Target, a sterol-binding domain protein from Caldivirga: MDLRYLSMSTSNDPYALIEAKVKEAEKLLSNVKGVKVFQFKGNDYEPFYVMVNNGSLTINKGIHSNPTLTIQVSGDVLAKLLNGQMDPVQAYLSGLIRLSGDLMEAMTLVSLITH

Starting binder, a nanobody (VHH) of 121 residues: QVQLQESGGGLEQPGGSLRLSCATSGVLSSIPFVGWYRQAPGKQRELVATFFANGYTRYADFVEGRFTISRDNAKNTVYLQMNGLRPEDTAVYYCHALKFDNERNSGDQYWGQGTQVTVSS

Predicted starting complex, target first:
Amino acid sequence: MDLRYLSMSTSNDPYALIEAKVKEAEKLLSNVKGVKVFQFKGNDYEPFYVMVNNGSLTINKGIHSNPTLTIQVSGDVLAKLLNGQMDPVQAYLSGLIRLSGDLMEAMTLVSLITH
Amino acid sequence: QVQLQESGGGLEQPGGSLRLSCATSGVLSSIPFVGWYRQAPGKQRELVATFFANGYTRYADFVEGRFTISRDNAKNTVYLQMNGLRPEDTAVYYCHALKFDNERNSGDQYWGQGTQVTVSS
């Protein structure tokens, strides 16, 4: 972990927020088949990716070599999304989220980040 | 290209109900995000409800359990059941869709023309 990121509170750390939701997210994604990789990147947190492997989730620090979908988003915006404080469609339309890769996987992404 | 057409608006009393419909010209099940927005005079357009293609739904806080979004894929129609109507619900209600195009690497928005909902004060 890069020490530059230790100043974020744990309630606003995107990695910690997703990690806390893994068990519930697996319930929502139990019917997803195959391997999907969701890469998160921002200027204010250590990059990480979520791998969905036949409904099971793992969370990994770093950058995957071949992500299914890459999500460019600041740590503040991502934390608001994960806490249900911001609508993901509106965030995308306003340019706060930039997506690249297989955009049809945006629905799986939504299941990961909002409740 | 997706075309959206709303219907079902009208004048209601406080506490009354309306059901809005949004007919889509495309295959509704292929559209990842469909929803309802509203705009009162002099105010910004605001999200009311979203139906996600995976079946998940999301509502604005002001809905407070009074509205229900649903869809009928066989009829290519999205609905908003509005119960417990209040004067502050008075607005034009717009159907909205966001569809991705992998070849263009784009997210494209589609809007209906709107249907007026008026709740007497």

The site was largely helical and hydrophobic, built from the target's Pro88, Val89, Tyr92, Leu93, Leu103, Ala106, Met107 and Val110, with Leu99 on a strand. Its polar groups included Gln90 and Ser111 in helices and Asp87, Asp102, Thr114 and His115 in loops. The nanobody met it with all three CDR loops and a little of its framework. Residues are numbered sequentially along each chain, not by an antibody scheme.

All structures and binding outcomes here were predicted by computer, not measured. Each design was made from the best one so far, called the working design, and compared with it.

## Design 1: position 100

The first mutation put isoleucine in place of Phe100, a CDR3 residue that packed against the target's Tyr92, Leu99, Leu103 and Ala106. By the prediction, it probably impaired binding severely, and it was dropped. The variant could not be placed reliably on the target. Isoleucine is hydrophobic too, but a shorter, beta-branched side chain likely could not fill the space of a flat ring.

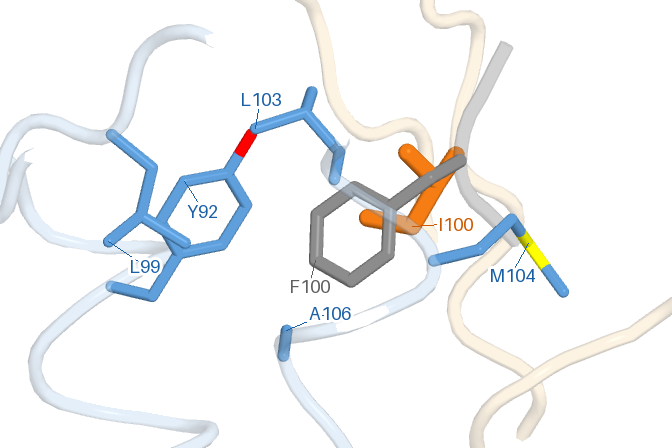
Isoleucine (orange) in place of the binder's Phe100 (gray), with the target's Tyr92, Leu99, Leu103, Met104 and Ala106 in blue. These views use one predicted model apiece and draw its polar contacts as dashes; the text follows the consensus of the predictions, so the two can differ.

## Design 2: position 102

Serine went in place of Asn102 in CDR3, which hydrogen-bonded to the target's Asp102 and to the backbone of Leu103. Here is what that did in the model: it lowered affinity sharply. No trustworthy pose emerged. Serine can form hydrogen bonds, but its short hydroxyl arm probably could not stand in for the amide.

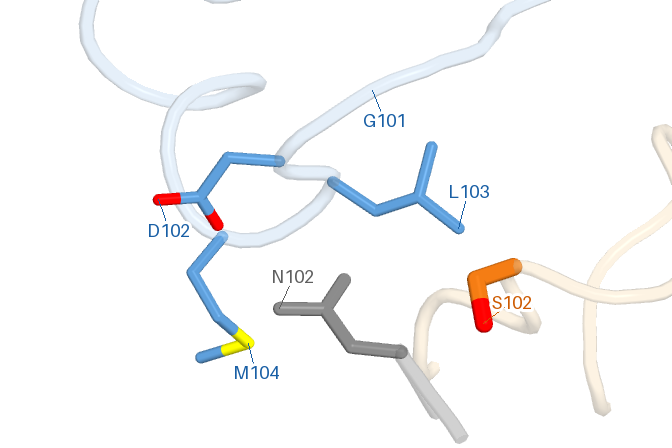
Serine in place of Asn102, overlaid on the working design's pose beside the target's Asp102 and Leu103.

## Design 3: position 102

Next came valine in place of Asn102, the binder's polar link to the target's Asp102 and Leu103. This variant was predicted to be a far weaker binder than the working design. Its position on the target was uncertain. Valine is near asparagine in size but has no polar side-chain atoms, which suggested that size alone was not enough.

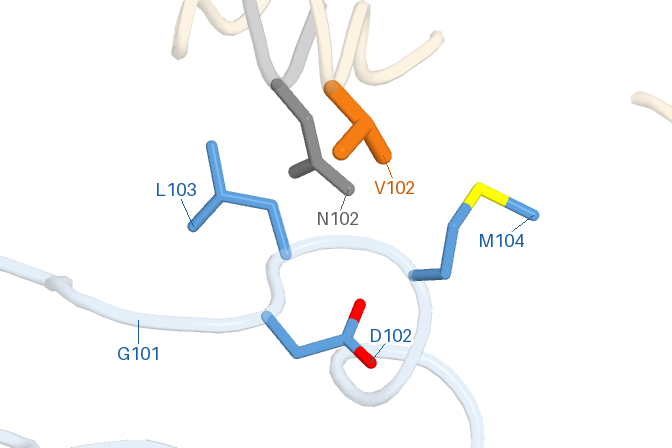
Valine in place of Asn102, with target residues Gly101 to Met104.

## Design 4: position 107

Alanine was put in place of Gly107, whose backbone in CDR3 hydrogen-bonded to the target's Tyr92. Taken on its own, the mutation appeared to disfavor binding in the model. Alanine packed on Tyr92 without the hydrogen bond, and the binder's framework Leu47 picked up the target's Gln90. The added methyl may have kept the backbone from approaching the tyrosine closely enough.

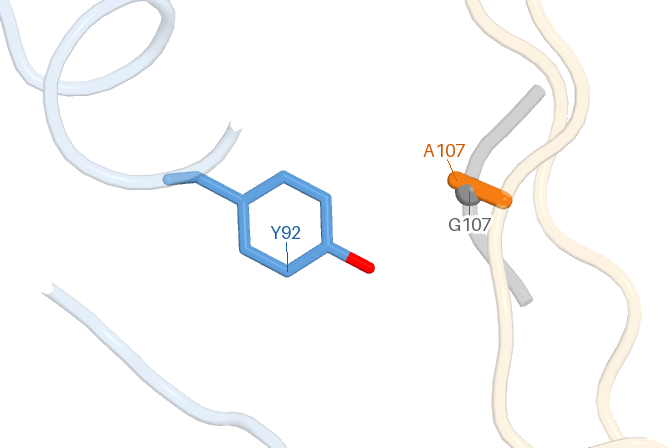
Alanine in place of Gly107, next to the target's Tyr92.

## Design 5: position 53

This design had glycine in place of Ala53, a CDR2 residue resting on the target's Met107. In the prediction it behaved as a badly compromised binder, with no well-defined pose. Removing the methyl may have cost both a snug hydrophobic contact and some of the loop's stiffness.

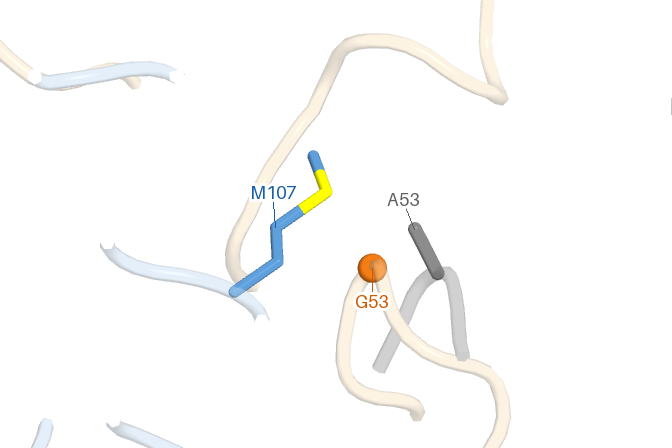
Glycine in place of Ala53, next to the target's Met107.

## Design 6: position 105

Phenylalanine went in place of Asn105 in CDR3, which only grazed the target's Leu99, Ser100 and Leu103. With it in place, predicted binding was much weaker than for the working design. The model found no convincing placement. Such light contacts do not explain the loss, though the bulky ring may have crowded the interface or changed the loop's shape.

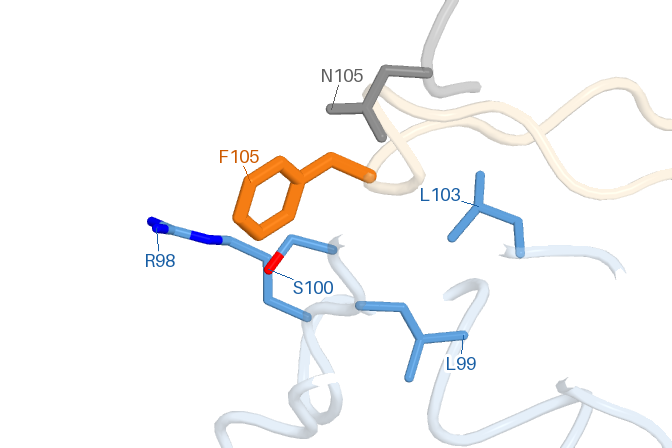
Phenylalanine in place of Asn105, overlaid on the working design's pose near the target's Arg98, Leu99, Ser100 and Leu103.

## Design 7: position 102

Glycine was tried in place of Asn102, the binder's hydrogen-bonding partner for the target's Asp102 and Leu103. Going by the model, this probably impaired binding heavily. The pose was unreliable, and glycine presumably offered nothing to replace the amide.

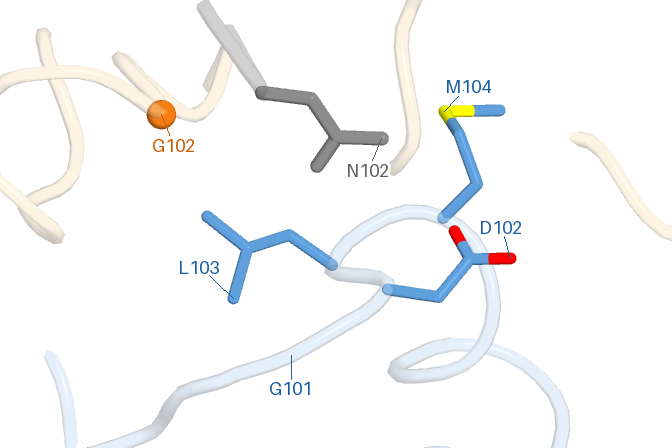
Glycine in place of Asn102, with target residues Gly101 to Met104.

## Design 8: position 102

Histidine in place of Asn102 put a polar ring where the amide had met the target's Asp102 and Leu103. The computed effect was to lower affinity, though less drastically than serine, valine or glycine had. The pose again remained uncertain. Histidine's greater bulk may have compensated in part, without reproducing the amide's hydrogen-bond geometry.

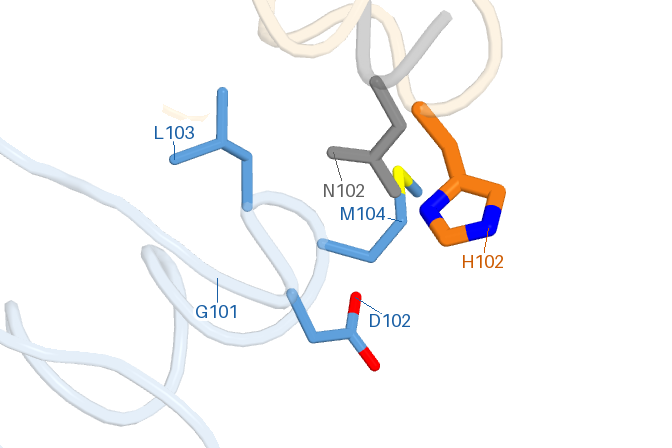
Histidine in place of Asn102, with target residues Gly101 to Met104.

## Design 9: position 52

Tyrosine was put in place of Phe52, a CDR2 residue that packed on the target's Met107 and Val110. The variant was predicted to be a stronger binder and became the working design.

Tyr52 hydrogen-bonded to the target's Asp87 and packed on Pro88, Val110 and Thr114, leaving Met107. The binder's Arg58 lost its salt bridge to Asp87 but still lay against it. Tyrosine likely suited this boundary between hydrophobic and charged surface, with a ring for the one and a hydroxyl for the other.

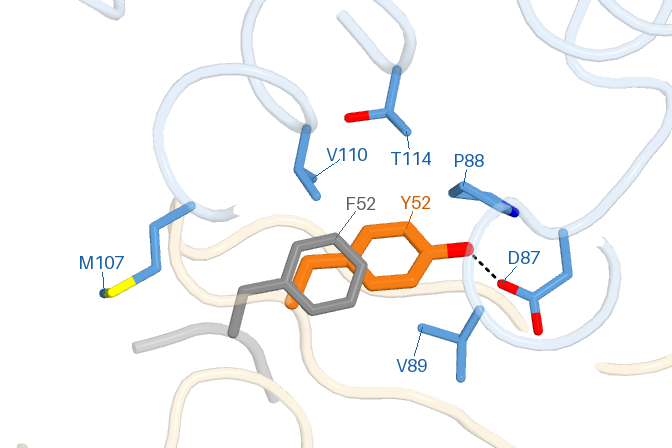
Tyrosine in place of Phe52, with the target's Asp87, Pro88, Val89, Met107, Val110 and Thr114.

## Design 10: position 102

Isoleucine went in place of Asn102, which in the new working design kept its hydrogen bonds and also packed on the target's Asp102, Leu103 and Met104. By itself, the mutation appeared to disfavor binding in the prediction.

Ile102 packed only on Met104. The binder's Phe100 lost the target's Leu99, while its Leu47 gained Gln90 and its Asn105 gained Leu103. Hydrophobic contact apparently could not make up for the missing hydrogen bonds.

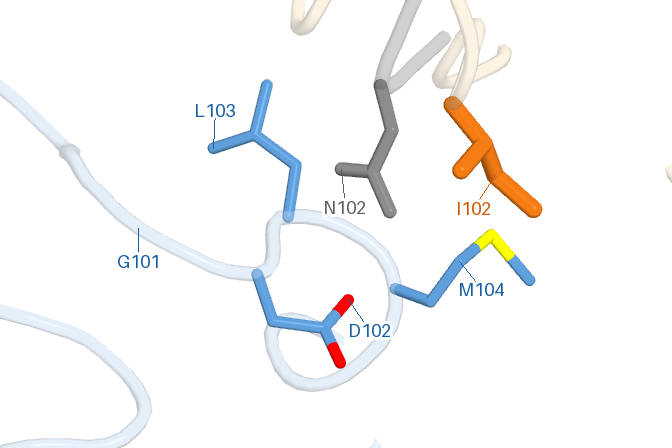
Isoleucine in place of Asn102, with target residues Gly101 to Met104.

## Design 11: position 30

Aspartate was put in place of Ser30, a CDR1 residue with no consistent contact with the target. The modelled variant behaved as a binder roughly equivalent to the working design and was not kept. Aspartate stayed clear of the target too, so its charge probably had little to act on.

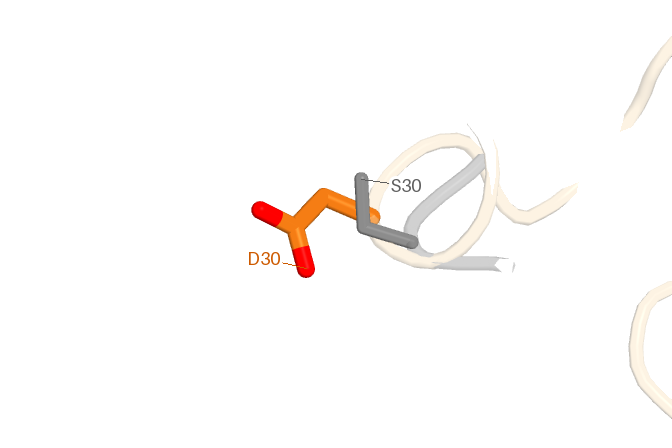
Aspartate in place of Ser30, with no target residue near enough to show.

## Design 12: position 56

This design carried methionine in place of Tyr56, which reached from CDR2 to the target's Leu28, Thr114 and His115. With methionine there, predicted binding was about the same, and the tyrosine stayed. Met56 touched only His115, suggesting that the ring's other contacts contributed little.

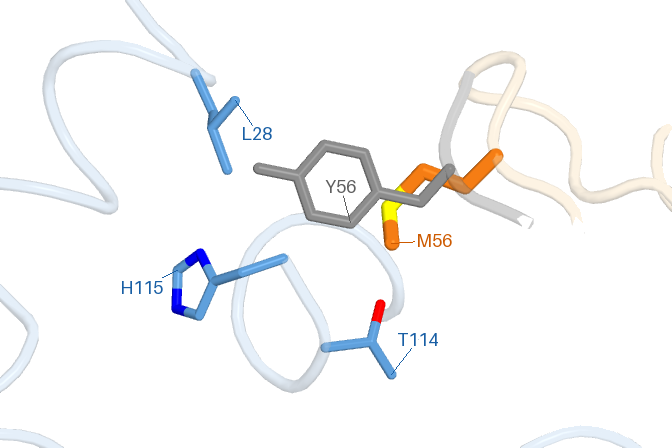
Methionine in place of Tyr56, with the target's Leu28, Thr114 and His115.

## Design 13: position 108

Serine went in place of Asp108, a CDR3 residue that made no lasting contact with the target. The prediction was that this probably improved binding, and it joined Tyr52 in the working design.

Ser108 did not engage the target either. Elsewhere, the binder's Leu98 gained packing on the target's Val89 and its Asn54 on Ser111, while its Asn102 stopped packing on Leu103 and Met104. These shifts do not clearly explain the gain, which may have come indirectly from how CDR3 settled without the charge.

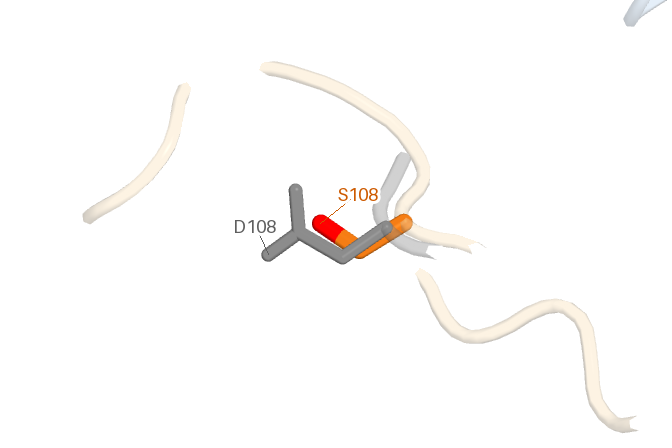
Serine in place of Asp108, with no target residue near enough to show.

## Design 14: position 32

Glycine was put in place of Pro32, which packed from CDR1 onto the target's Met107. Here is what it did to the modelled binder: it raised affinity. The mutation was carried forward with Tyr52 and Ser108.

Gly32 merely brushed Met107. However, the binder's Tyr52 now reached the target's Val89, its Leu47 packed on Asp87, and its Asn54 traded packing on Ser111 for a hydrogen bond. Removing the rigid proline may have let the neighboring residues seat better.

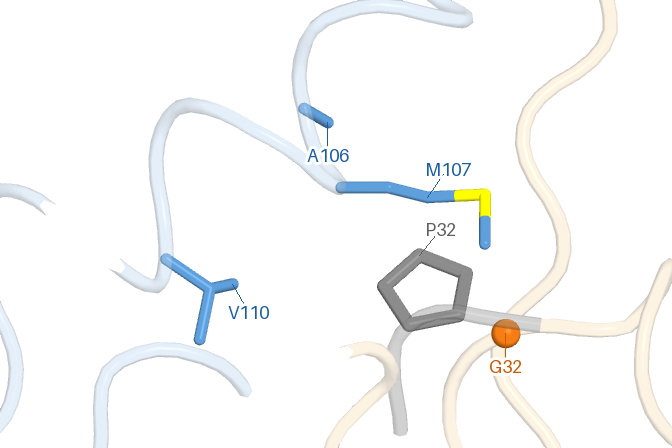
Glycine in place of Pro32, with the target's Ala106, Met107 and Val110.

## Design 15: position 52

Phenylalanine went back in place of Tyr52, which hydrogen-bonded to the target's Asp87 and packed on Pro88, Val89, Val110 and Thr114. The variant was predicted to be a weaker binder than the working design, so tyrosine remained. Phe52 retained only Val110. The two side chains differ by just the hydroxyl, which likely both bonded to Asp87 and held the ring against its wider set of neighbors.

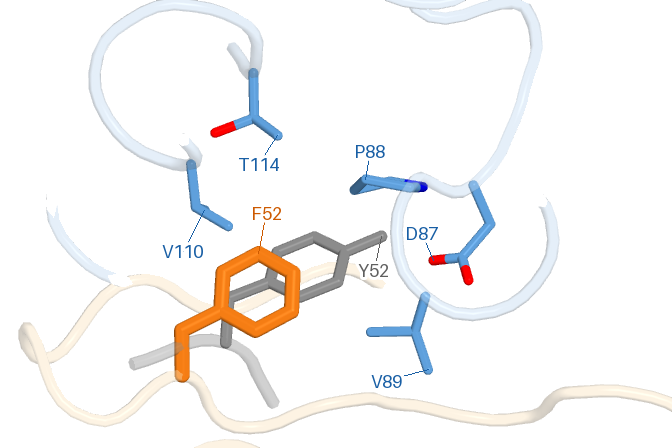
Phenylalanine in place of Tyr52, with the target's Asp87, Pro88, Val89, Val110 and Thr114.

## Design 16: position 102

Glycine in place of Asn102 was tried again, now alongside Gly32, Tyr52 and Ser108. The asparagine still hydrogen-bonded to the target's Asp102 and the Leu103 backbone. On its own, the mutation appeared to disfavor predicted binding strongly.

Gly102 made no consistent contact, although the binder's Phe100 gained the target's Met104 and its Asn105 gained Leu103. The improvements elsewhere apparently had not made the amide dispensable.

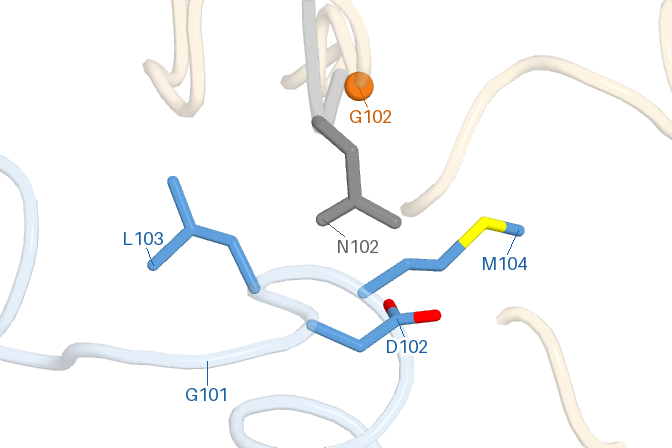
Glycine in place of Asn102, beside the target's Gly101, Asp102, Leu103 and Met104.

## Design 17: position 54

Aspartate was put in place of Asn54, a CDR2 residue hydrogen-bonded to the target's Ser111. In the model, this variant behaved about like the working design and was not adopted. Asp54 kept that bond, packed on Ser111 and added a hydrogen bond to His115, while the binder's Tyr56 lost the target's Leu28. The new contacts may have been offset by that loss or by the cost of drawing a charge out of water.

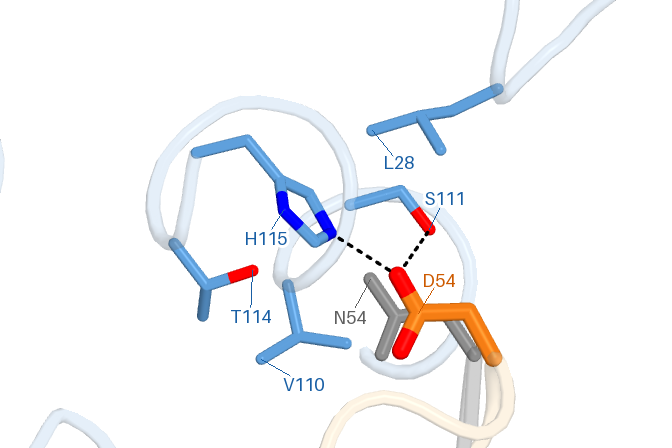
Aspartate in place of Asn54, with the target's Leu28, Val110, Ser111, Thr114 and His115.

## Design 18: position 100

Valine went in place of Phe100, still lodged among the target's Tyr92, Leu99, Leu103 and Ala106. With valine present, computed binding was far weaker than for the working design.

Val100 touched only Leu103 and Met104, and the effects spread across the interface. The binder's Phe33 and Tyr52 lost the target's Val110, and Tyr52 also left Pro88. CDR2 made new contacts with the target's Thr108, Ser111 and Leu112. Together with the isoleucine result, this suggested that the ring anchored the whole pose.

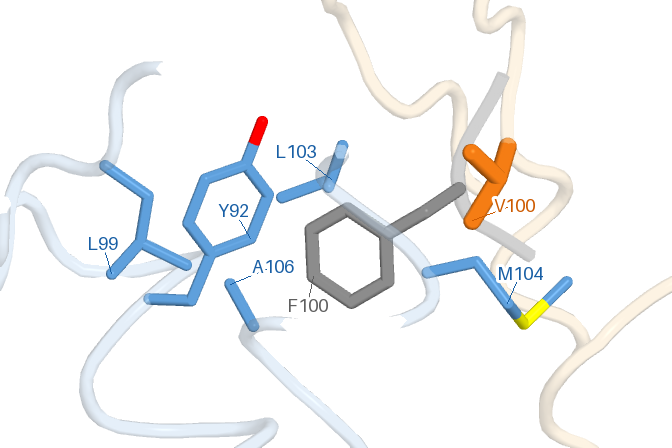
Valine in place of Phe100, with the target's Tyr92, Leu99, Leu103, Met104 and Ala106.

## The resulting binder

The best design overall was design 14, with glycine in place of Pro32, tyrosine in place of Phe52 and serine in place of Asp108. It was predicted to bind far better than the starting nanobody, and its interface was modelled with confidence.

Final sequence: QVQLQESGGGLEQPGGSLRLSCATSGVLSSIGFVGWYRQAPGKQRELVATFYANGYTRYADFVEGRFTISRDNAKNTVYLQMNGLRPEDTAVYYCHALKFDNERNSGSQYWGQGTQVTVSS

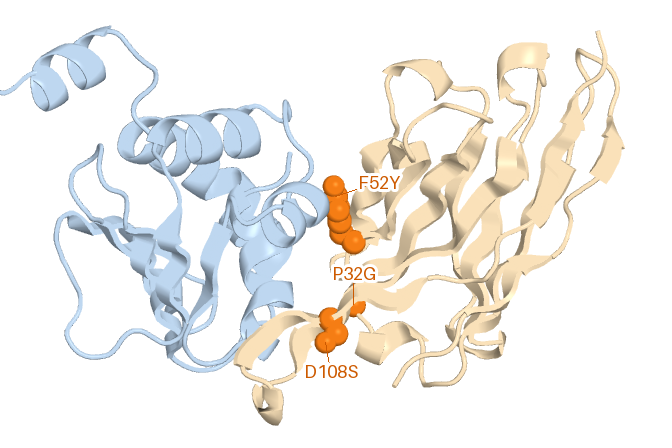
The final complex, with the target in pale blue, the binder in pale orange and the mutated positions as orange spheres.

## What the target wants

In CDR3, the predictions favored an aromatic ring at binder position 100, filling the patch formed by the target's Tyr92, Leu99, Leu103 and Ala106. They favored asparagine over every alternative tried at 102, where it bonded to the target's Asp102 and the Leu103 backbone. Glycine was preferred at 107, with its backbone bonded to the target's Tyr92.

In CDR2, they favored tyrosine at 52, linking the target's Asp87 to the hydrophobic surface around Val110, and alanine at 53 against Met107. The binder's Phe33, Leu47, Arg58, Leu98 and Gln109 also lined the interface but were never varied. Glycine at binder position 32 and serine at 108 helped, probably indirectly, while the mutations tried at 30, 54 and 56 made little difference.

The predictions argued against beta-branched side chains at binder position 100, replacing the amide at 102, adding a methyl at 107 or removing one at 53, losing the hydroxyl at 52, and placing a bulky ring at 105.